# Varying an antibody Fv against a Knr4/Smi1-like protein

The target, a bacterial Knr4/Smi1-like domain-containing protein: MIIQNEFNLYPSNMLPERFCYPEKYVRISNDTSLIPYIQPHNFHWWFENYGTEGAEVAYIFRNSILPDLNLIPFASNGEWEAYFDGNDVTGNSRVIVINLDNIENHEFFNSFEDWLELAIKDTW

The starting antibody Fv: VH: QVQLQQSGPRLVRPSQTLSLTCAISGDSINSAVAIWSWIRQSPSRGLEWLGRTYYFNEWINDYAVSVKSRITVNPDTSRNQFTLQLNSVTPEDTALYYCARNLLTGSSRYFKYWGQGTLVTVSS VL: QSALTQPASVSGSPGQSITISCTGTSSDNVNIDSVTWYQQHPDKAPKVLLYYKGMRASGVSSRFSGSKSGNTASLTISGLQAEDQADYHCSSLLNFSTWVFGGGTKLTVL

Predicted structure:
């Protein structure tokens, strides 16, 4: 179960010049009921919501871990944080998921959709 | 996993400086997302957060108002440890002192790892 | 004292449910959504139970749950067991830079 109905994206002036959010992520930001999930599984990720303390902190420290990628945070689950690759200009950015308890432990996904498929199964 | 090992004297005279050390294993004090804190516990005041150090472009410290004029928390990057110095102690500084780590960002910003505790008595 | 107020003690019998409150003062900008609950047995460091918006830490029993109303966060322990006898602490982050703890609650299992 997800308790966010909607959330605000970081505005374009905070994003790398050529970066565009993945289309499905943008649609979900306006209506999180678009996230498919299967009972009994719960959706345990919290999407960053621009204007909140959490989103502000995540943005400020976004480049502390893998500075060459110009990361854009978009979701958190416990010690795990998910980011878009801000250097990806395809319009369907790859996703980086980092274990904040062990920052050498990170995973790449080819797209937002690939990440989302695992996120709805609560694999973290 | 992250482990915190404390050391330091257990008896300190009034007006002197209390000094404790927290050695870190399983993580680096230079971690891009870790925050290193000192917390103490006494029967009269319960748990009391004292201060922290962490790295973001430079070493940053934050201290509790109650001790701000007397406390210093220092990183030691060469030994992968951090220290507490509390000046001008009185018997009211008698407490069980813990070092602890939390994360700067993400949804799990609580104190996940704690040292074993050091009971410090301030007495003439 | 603390910006977070807890009852000094609570008690219950095995199998019952109990609730421990953690109330912020209006003057200290406590973020009730960020309240964290710790369990502490004698001679041990605190162990996290619940964190941000009542999420359970890994390995914590579903008998532990969190809720909030107004400026009060609550920890509920259902199906009370002898090993739940411990001290319970709430904490919150103030102004992005400092932490505060409640005074602690001693839970006695009768």
């Amino acid at each position: 179960m997800i308790i966010q109905n909607e959330f605000n994206l970081y505005p374009s002036n905070m994003l790398p010049e050529r970066f565009c959010y993945p289309e499905k992520y943008v649609r979900i930001s306006n209506d999180t009921s678009l996230i498919p999930y299967i009972q009994p599984h719960n959706f345990h990720w919290w999407f960053e919501n621009y204007g909140t303390e959490g989103a502000e902190v995540a943005y400020i420290f976004r480049n502390s871990i893998l500075p060459d990628l110009n990361l854009i945070p978009f979701a958190s689950n416990g010690e795990w944080e998910a980011y878009f690759d801000g250097n990806d200009v395809t319009g369907n950015s790859r996703v980086i998921v980092i274990n904040l308890d062990n920052i050498e432990n990170h995973e790449f996904f080819n797209s937002f959709e690939d990440w989302l498929e695992l996120a709805i199964k609560d694999t973290w | 996993q992250v482990q915190l090992q404390q050391s330091g004297p257990r008896l300190v005279r009034p007006s002197q400086t209390l000094s404790l050390t927290c050695a870190i294993s399983g993580d680096s004090i230079n971690s891009a997302v870790a925050i290193w804190s000192w917390i103490r516990q006494s029967p009269s005041r319960g748990l009391e957060w004292l201060g922290r150090t962490y790295y973001f472009n430079e070493w940053i410290n934050d201290y509790a108002v109650s001790v701000k004029s007397r406390i210093t928390v220092n990183p030691d990057t060469s030994r992968n440890q951090f220290t507490l110095q509390l000046n001008s102690v009185t018997p009211e500084d008698t407490a069980l002192y813990y070092c602890a780590r939390n994360l700067l960002t993400g949804s799990s910003r609580y104190f996940k790892y704690w040292g074993q505790g050091t009971l410090v008595t301030v007495s003439s | 004292q603390s910006a977070l107020t807890q009852p000094a003690s609570v008690s219950g019998s095995p199998g019952q449910s109990i609730t421990i409150s953690c109330t912020g003062t209006s003057s200290d900008n406590v973020n009730i959504d960020s309240v964290t609950w710790y369990q502490q047995h004698p001679d041990k460091a605190p162990k996290v139970l619940l964190y941000y918006k009542g999420m359970r830490a890994s390995g914590v029993s579903s008998r532990f749950s969190g809720s909030k109303s107004g400026n009060t966060a609550s920890l509920t322990i259902s199906g009370l067991q002898a090993e739940d006898q411990a001290d319970y602490h709430c904490s919150s982050l103030l102004n992005f830079s400092t932490w505060v703890f409640g005074g602690g609650t001693k839970l006695t299992v009768l």

Binder residues are labelled heavy or light, and those without a chain label belong to the target. Numbering runs sequentially along each chain and follows no antibody scheme. Every structure and every effect on binding came from a computational model, and none was measured.

The site included a helical stretch from E53 to F61, a strand and loop from S76 to E79, and further loops bearing W46, L100 and D101. In the starting design, heavy F56 and heavy L104 rested on F61, while heavy S107 and heavy S108 hydrogen-bonded to the backbone of G78. Heavy R109 formed a salt bridge with E53, as heavy R101 and heavy K112 did with D101. Light Y52 and light K53 lay against W46.

Each round was built on and compared with the reference, meaning the best design up to that point.

## The middle of CDR-H3

In round 1, when heavy S108L was introduced into the starting design, predicted binding was greatly weakened. The serine had nestled against G78 and hydrogen-bonded to the backbone of G78 and E79. The variant could not be placed reliably on the target, so its contacts are unknown. A plausible inference is that leucine was too bulky for so close an approach to the target's backbone.

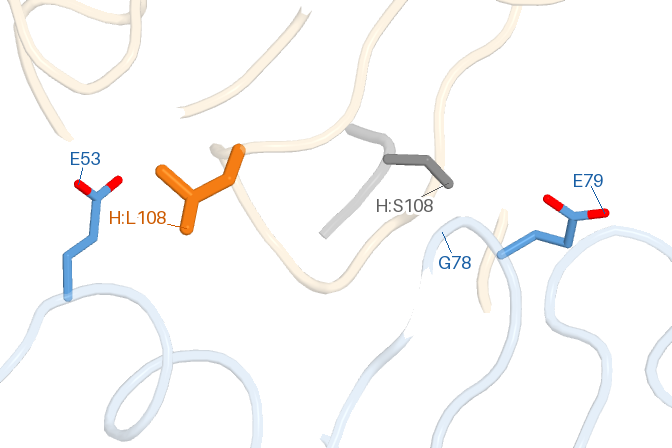
Heavy S108L laid onto the earlier design's pose, with the old side chain in gray, the new one in orange and target E53, G78 and E79 in blue. Only one of the repeated predictions is pictured each time, with dashes for its possible hydrogen bonds; the discussion ignores those that don't recur across predictions.

When heavy T105F was introduced in round 2, predicted binding improved. Threonine had only grazed V57, A58 and L100, whereas phenylalanine settled against them and reached F61 too. The ring probably filled a hydrophobic space that the small, polar threonine had left open. Heavy S108 lost its main-chain hydrogen bond to G78 and light F96 lost contact with V57, yet the variant became the reference.

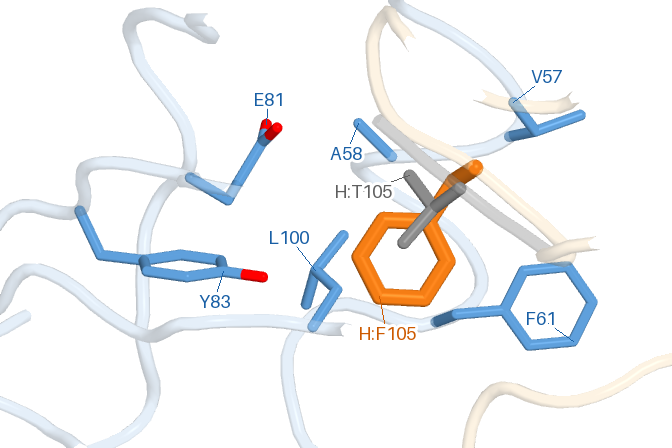
Heavy T105F with target V57, A58, F61, E81, Y83 and L100.

Following heavy G106S in round 3, the modelled complex showed severely impaired binding. Glycine had sat lightly against S76, E81 and L100, but serine brushed G54 instead, and heavy S108 no longer rested on G78. New contacts from light Y51 and light F96 did not compensate. The loop may need glycine's small size or backbone freedom here, and glycine was kept.

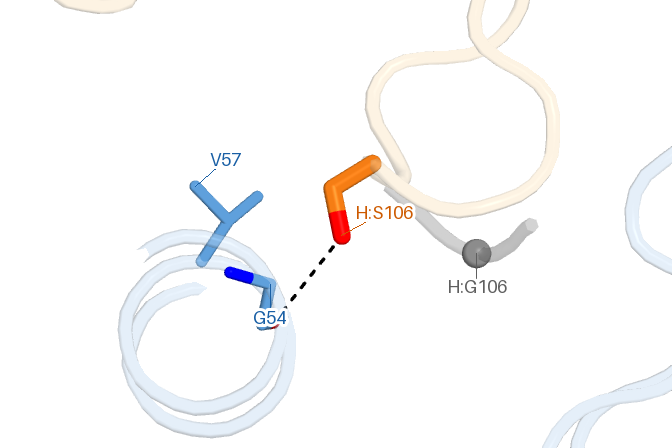
Heavy G106S with target G54 and V57, the old binder laid onto the new pose.

Once heavy L104W and heavy S107N were made in round 4, the binder was expected to grip the target far more loosely than the reference did. The leucine had leaned on F61, and the serine had hydrogen-bonded to the G78 backbone. Both replacements were larger and may have crowded the loop, but no trustworthy arrangement of the complex emerged, and neither mutation could be blamed alone.

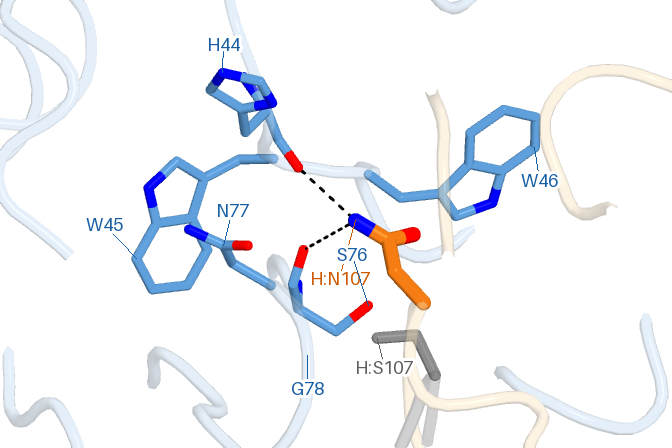
Heavy S107N with target H44, W45, W46, S76, N77 and G78.

In round 5, the predicted outcome of heavy S108T with heavy R109M was a large loss of binding. Threonine stayed against G78 but lacked the serine's hydrogen bonds to the G78 and E79 backbone. Methionine traded the salt bridge with E53 for a nonpolar contact with V57. These polar losses probably outweighed gains elsewhere, including a hydrogen bond from heavy S107 to S76, and the pair was dropped.

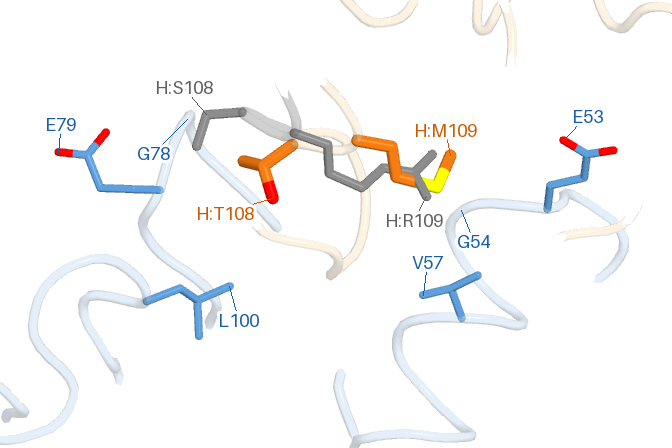
Heavy S108T and heavy R109M with target E53, G54, V57, G78, E79 and L100.

Carrying heavy I29V in CDR-H1 and heavy S108G, the binder of round 6 was predicted to be stronger than the reference. Heavy position 29 made no lasting contact with the target in either form. Glycine gave up the serine's contacts but formed a main-chain hydrogen bond with G78. Heavy S107 gained hydrogen bonds to S76, and heavy L103 reached E79, although heavy Y110 lost its bond to E79. Removing the side chain may have let the loop fit better along the target's strand, but neither mutation was tested alone. Both joined heavy T105F in the new reference.

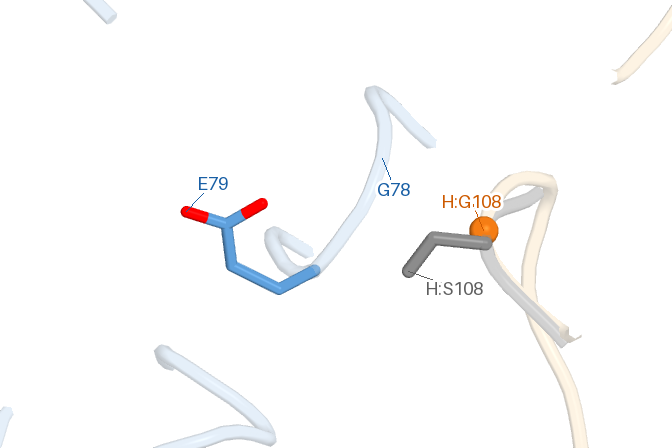
Heavy S108G with target G78 and E79.

## Heavy-chain contacts around L100 and F61

When heavy L103K was introduced into CDR-H3 in round 7, computed binding was sharply weakened. Leucine had lain against E79 and L100; lysine kept L100, let go of E79 and formed a salt bridge with D101. Meanwhile heavy F56 lost I60, heavy F105 lost E81, and heavy S107 lost its main-chain bond to S76. Since D101 already had basic partners, another positive charge perhaps added too little to pay for the disturbed fit.

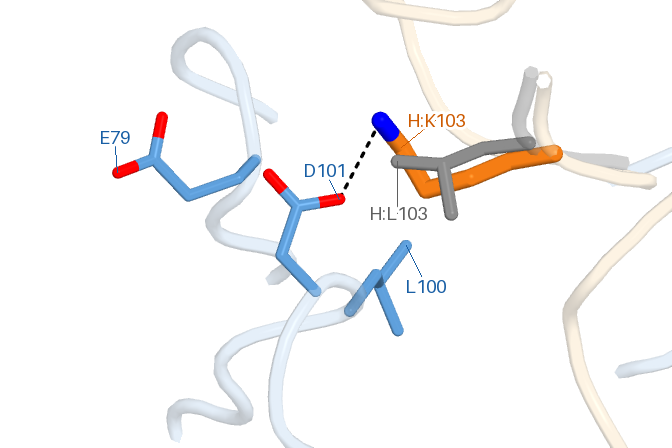
Heavy L103K with target E79, L100 and D101.

With heavy F56V introduced into CDR-H2 in round 8, predicted binding declined steeply. Phenylalanine had spanned I60 and F61 on the helix, while valine reached only F61. Across the interface, light M55 also lost contact with W46. Hydrophobic character alone was apparently insufficient without the reach of the ring.

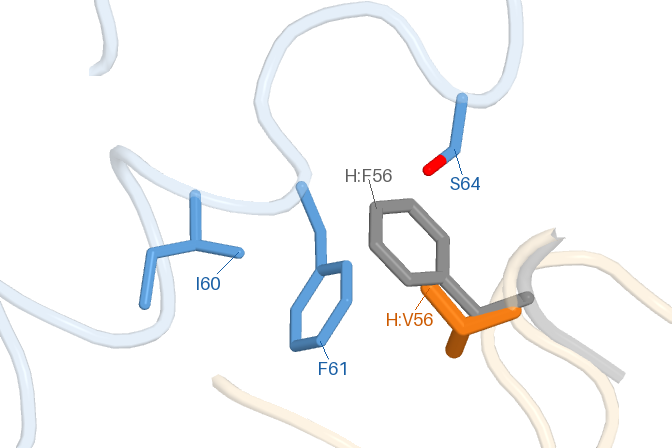
Heavy F56V with target I60, F61 and S64.

Following heavy F56Y and heavy L103W in round 9, the complex showed much poorer predicted binding. Tyrosine, like valine, held F61 but lost I60. Tryptophan retained the leucine's partners and added hydrogen bonds to D101 and the L100 backbone. However, heavy S107 and heavy G108 lost their bonds to G78, and heavy F105 lost E81. The two mutations were not separated, but as in round 7, local gains seemed to come at the expense of the loop's wider fit. The round 6 design remained the reference.

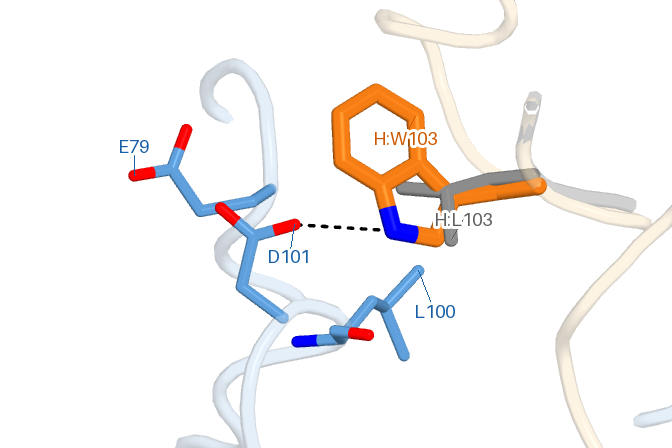
Heavy L103W with target E79, L100 and D101.

## The W46 loop and the charge at E53

Once light M55L was made in CDR-L2 in round 10, the binder was expected to hold the target more loosely than the reference did. Methionine had rested against H44 and W46, whereas leucine only skimmed these residues and I3. Light Y51 gained a hydrogen bond to the G78 backbone without making up the difference. The flexible, unbranched methionine probably followed the target's rings more closely.

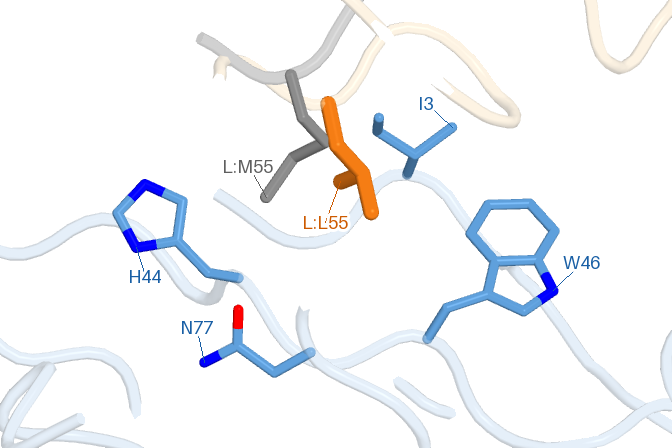
Light M55L with target I3, H44, W46 and N77.

In round 11, the computed outcome of heavy R109K in CDR-H3 was a large loss of binding. Lysine preserved the positive charge but not the salt bridge, making only glancing contact with E53 and G54. Heavy V33 also lost contact with I103. Pairing with E53 seemed to require arginine's longer reach or its broad guanidinium group.

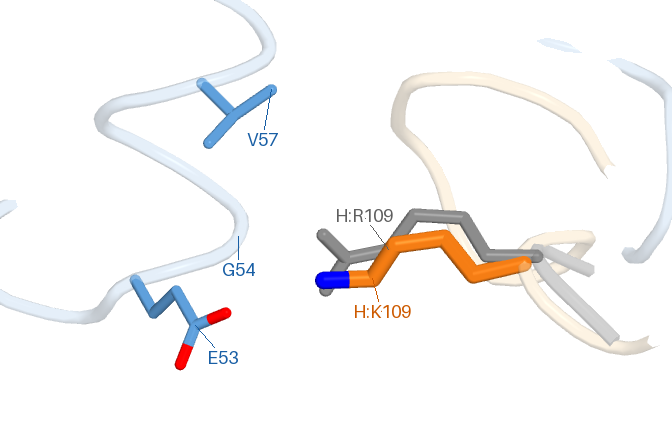
Heavy R109K with target E53, G54 and V57.

Carrying light M55H, the binder of round 12 was predicted to be weaker than the reference. Histidine stayed against W46 but lost H44. Like leucine, its rigid ring apparently could not cover both residues as methionine had.

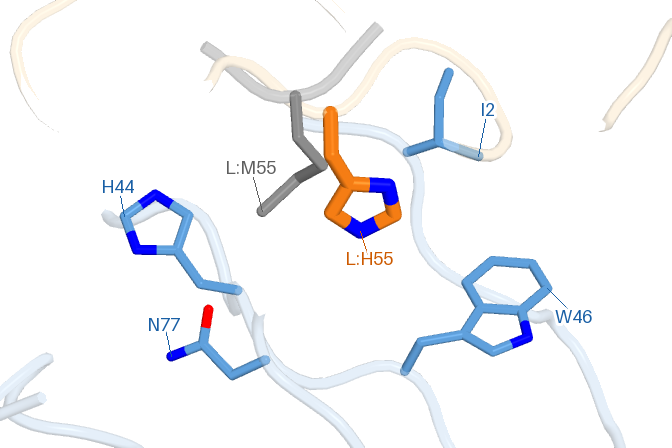
Light M55H with target I2, H44, W46 and N77.

When heavy R109M was introduced alone in round 13, predicted binding was greatly weakened. The salt bridge with E53 vanished, and methionine found no stable partner. Heavy V33 lost I103, and light M55 lost W46. Together with the lysine result, this pointed to a specific need for arginine. It also suggested that this mutation could have accounted for the loss in round 5, although the reference had since changed.

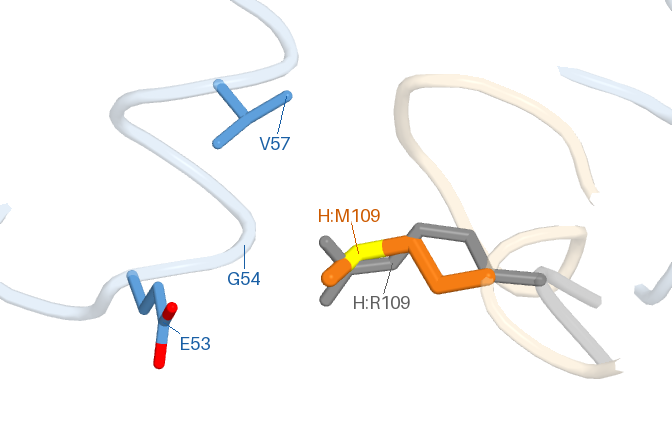
Heavy R109M with target E53, G54 and V57.

When light Y52F was introduced into CDR-L2 in round 14, modelled binding held about steady. Phenylalanine lay against W46 as tyrosine had, and light Y51 gained a hydrogen bond to the G78 backbone. The ring therefore seemed to provide the contact, with little help from the hydroxyl. The reference kept its tyrosine.

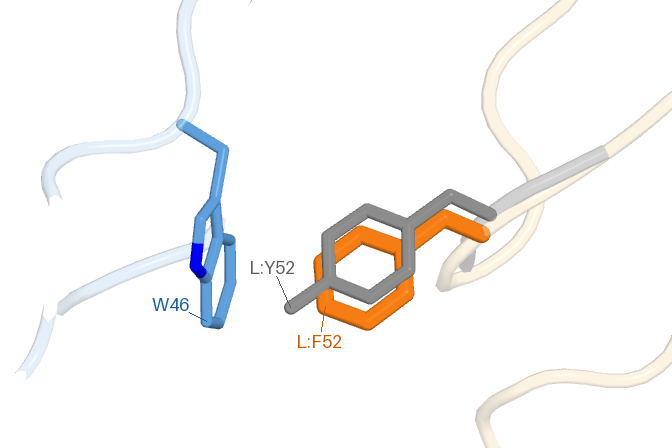
Light Y52F with target W46.

## Along the target helix

Following heavy A32P in CDR-H1 and heavy F105L in CDR-H3, the complex of round 15 showed impaired predicted binding. Proline kept the alanine's contact with S64 and picked up I103, which heavy V33 lost. Leucine retained V57, F61 and L100 but no longer reached E81, and heavy S107 exchanged its bonds to S76 for a main-chain bond to G78. Leucine may have filled the space less fully than phenylalanine, though proline could also have contributed. Neither was kept.

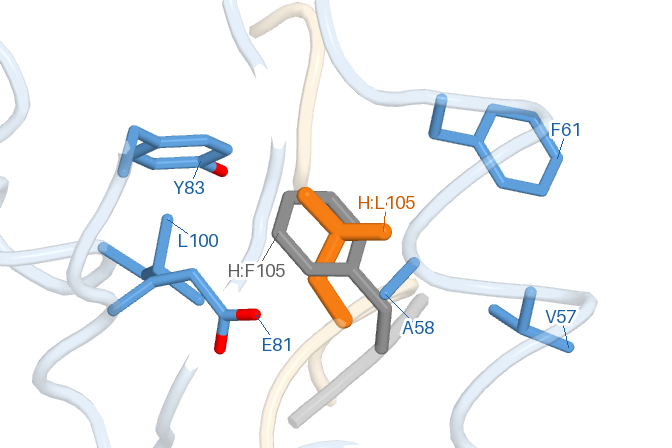
Heavy F105L with target V57, A58, F61, E81, Y83 and L100.

Once light S34Y was made in CDR-L1 in round 16, the binder was expected to grip the target more tightly than the reference did. Serine had made no consistent contact, and tyrosine only just reached E53 and G54. Such faint contacts do not explain the gain, although the ring may have helped fill the space near E53. This variant became the reference.

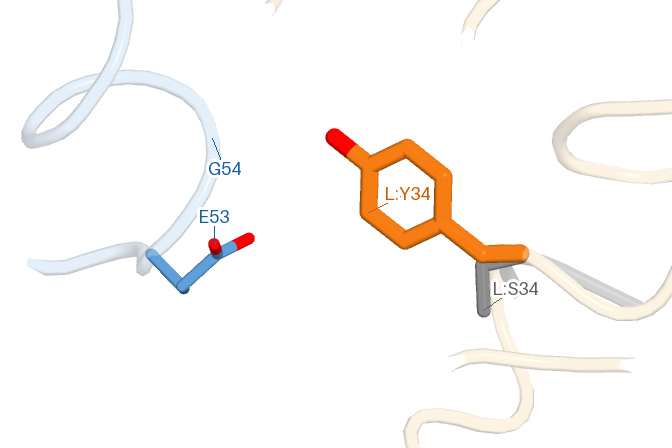
Light S34Y with target E53 and G54.

## The whole interface

The best design of the series: VH: QVQLQQSGPRLVRPSQTLSLTCAISGDSVNSAVAIWSWIRQSPSRGLEWLGRTYYFNEWINDYAVSVKSRITVNPDTSRNQFTLQLNSVTPEDTALYYCARNLLFGSGRYFKYWGQGTLVTVSS VL: QSALTQPASVSGSPGQSITISCTGTSSDNVNIDYVTWYQQHPDKAPKVLLYYKGMRASGVSSRFSGSKSGNTASLTISGLQAEDQADYHCSSLLNFSTWVFGGGTKLTVL

It carried heavy I29V, heavy T105F, heavy S108G and light S34Y. Its interface was modelled with confidence, and its predicted binding was far better than that of the starting design.

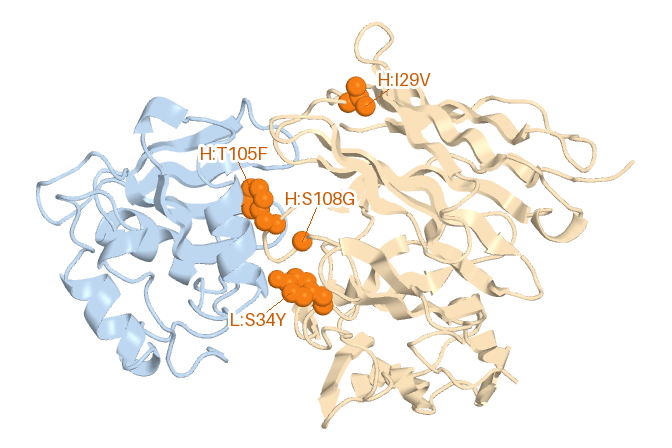
The whole final complex, with the target in pale blue, the binder in pale orange and the side chains that differ from the start as orange spheres.

Against this target, the predictions favored phenylalanine at heavy 105, between the helix and L100, and at heavy 56, across I60 and F61. They favored a compact stretch of heavy G106, S107 and G108, with the latter two hydrogen-bonding along S76 to G78, preceded by leucines at heavy 103 and 104. E53 was best served by arginine at heavy 109, while heavy R101 and heavy K112, which were never varied, paired with D101. In the light chain, the preferences were methionine at 55 against H44 and W46, either tyrosine or phenylalanine at 52, and tyrosine at 34.

The predictions argued against adding bulk at heavy 106 to 108, against treating lysine as equivalent to arginine at heavy 109, and against gaining bonds to D101 at the cost of the contacts that seated CDR-H3 along S76 and G78.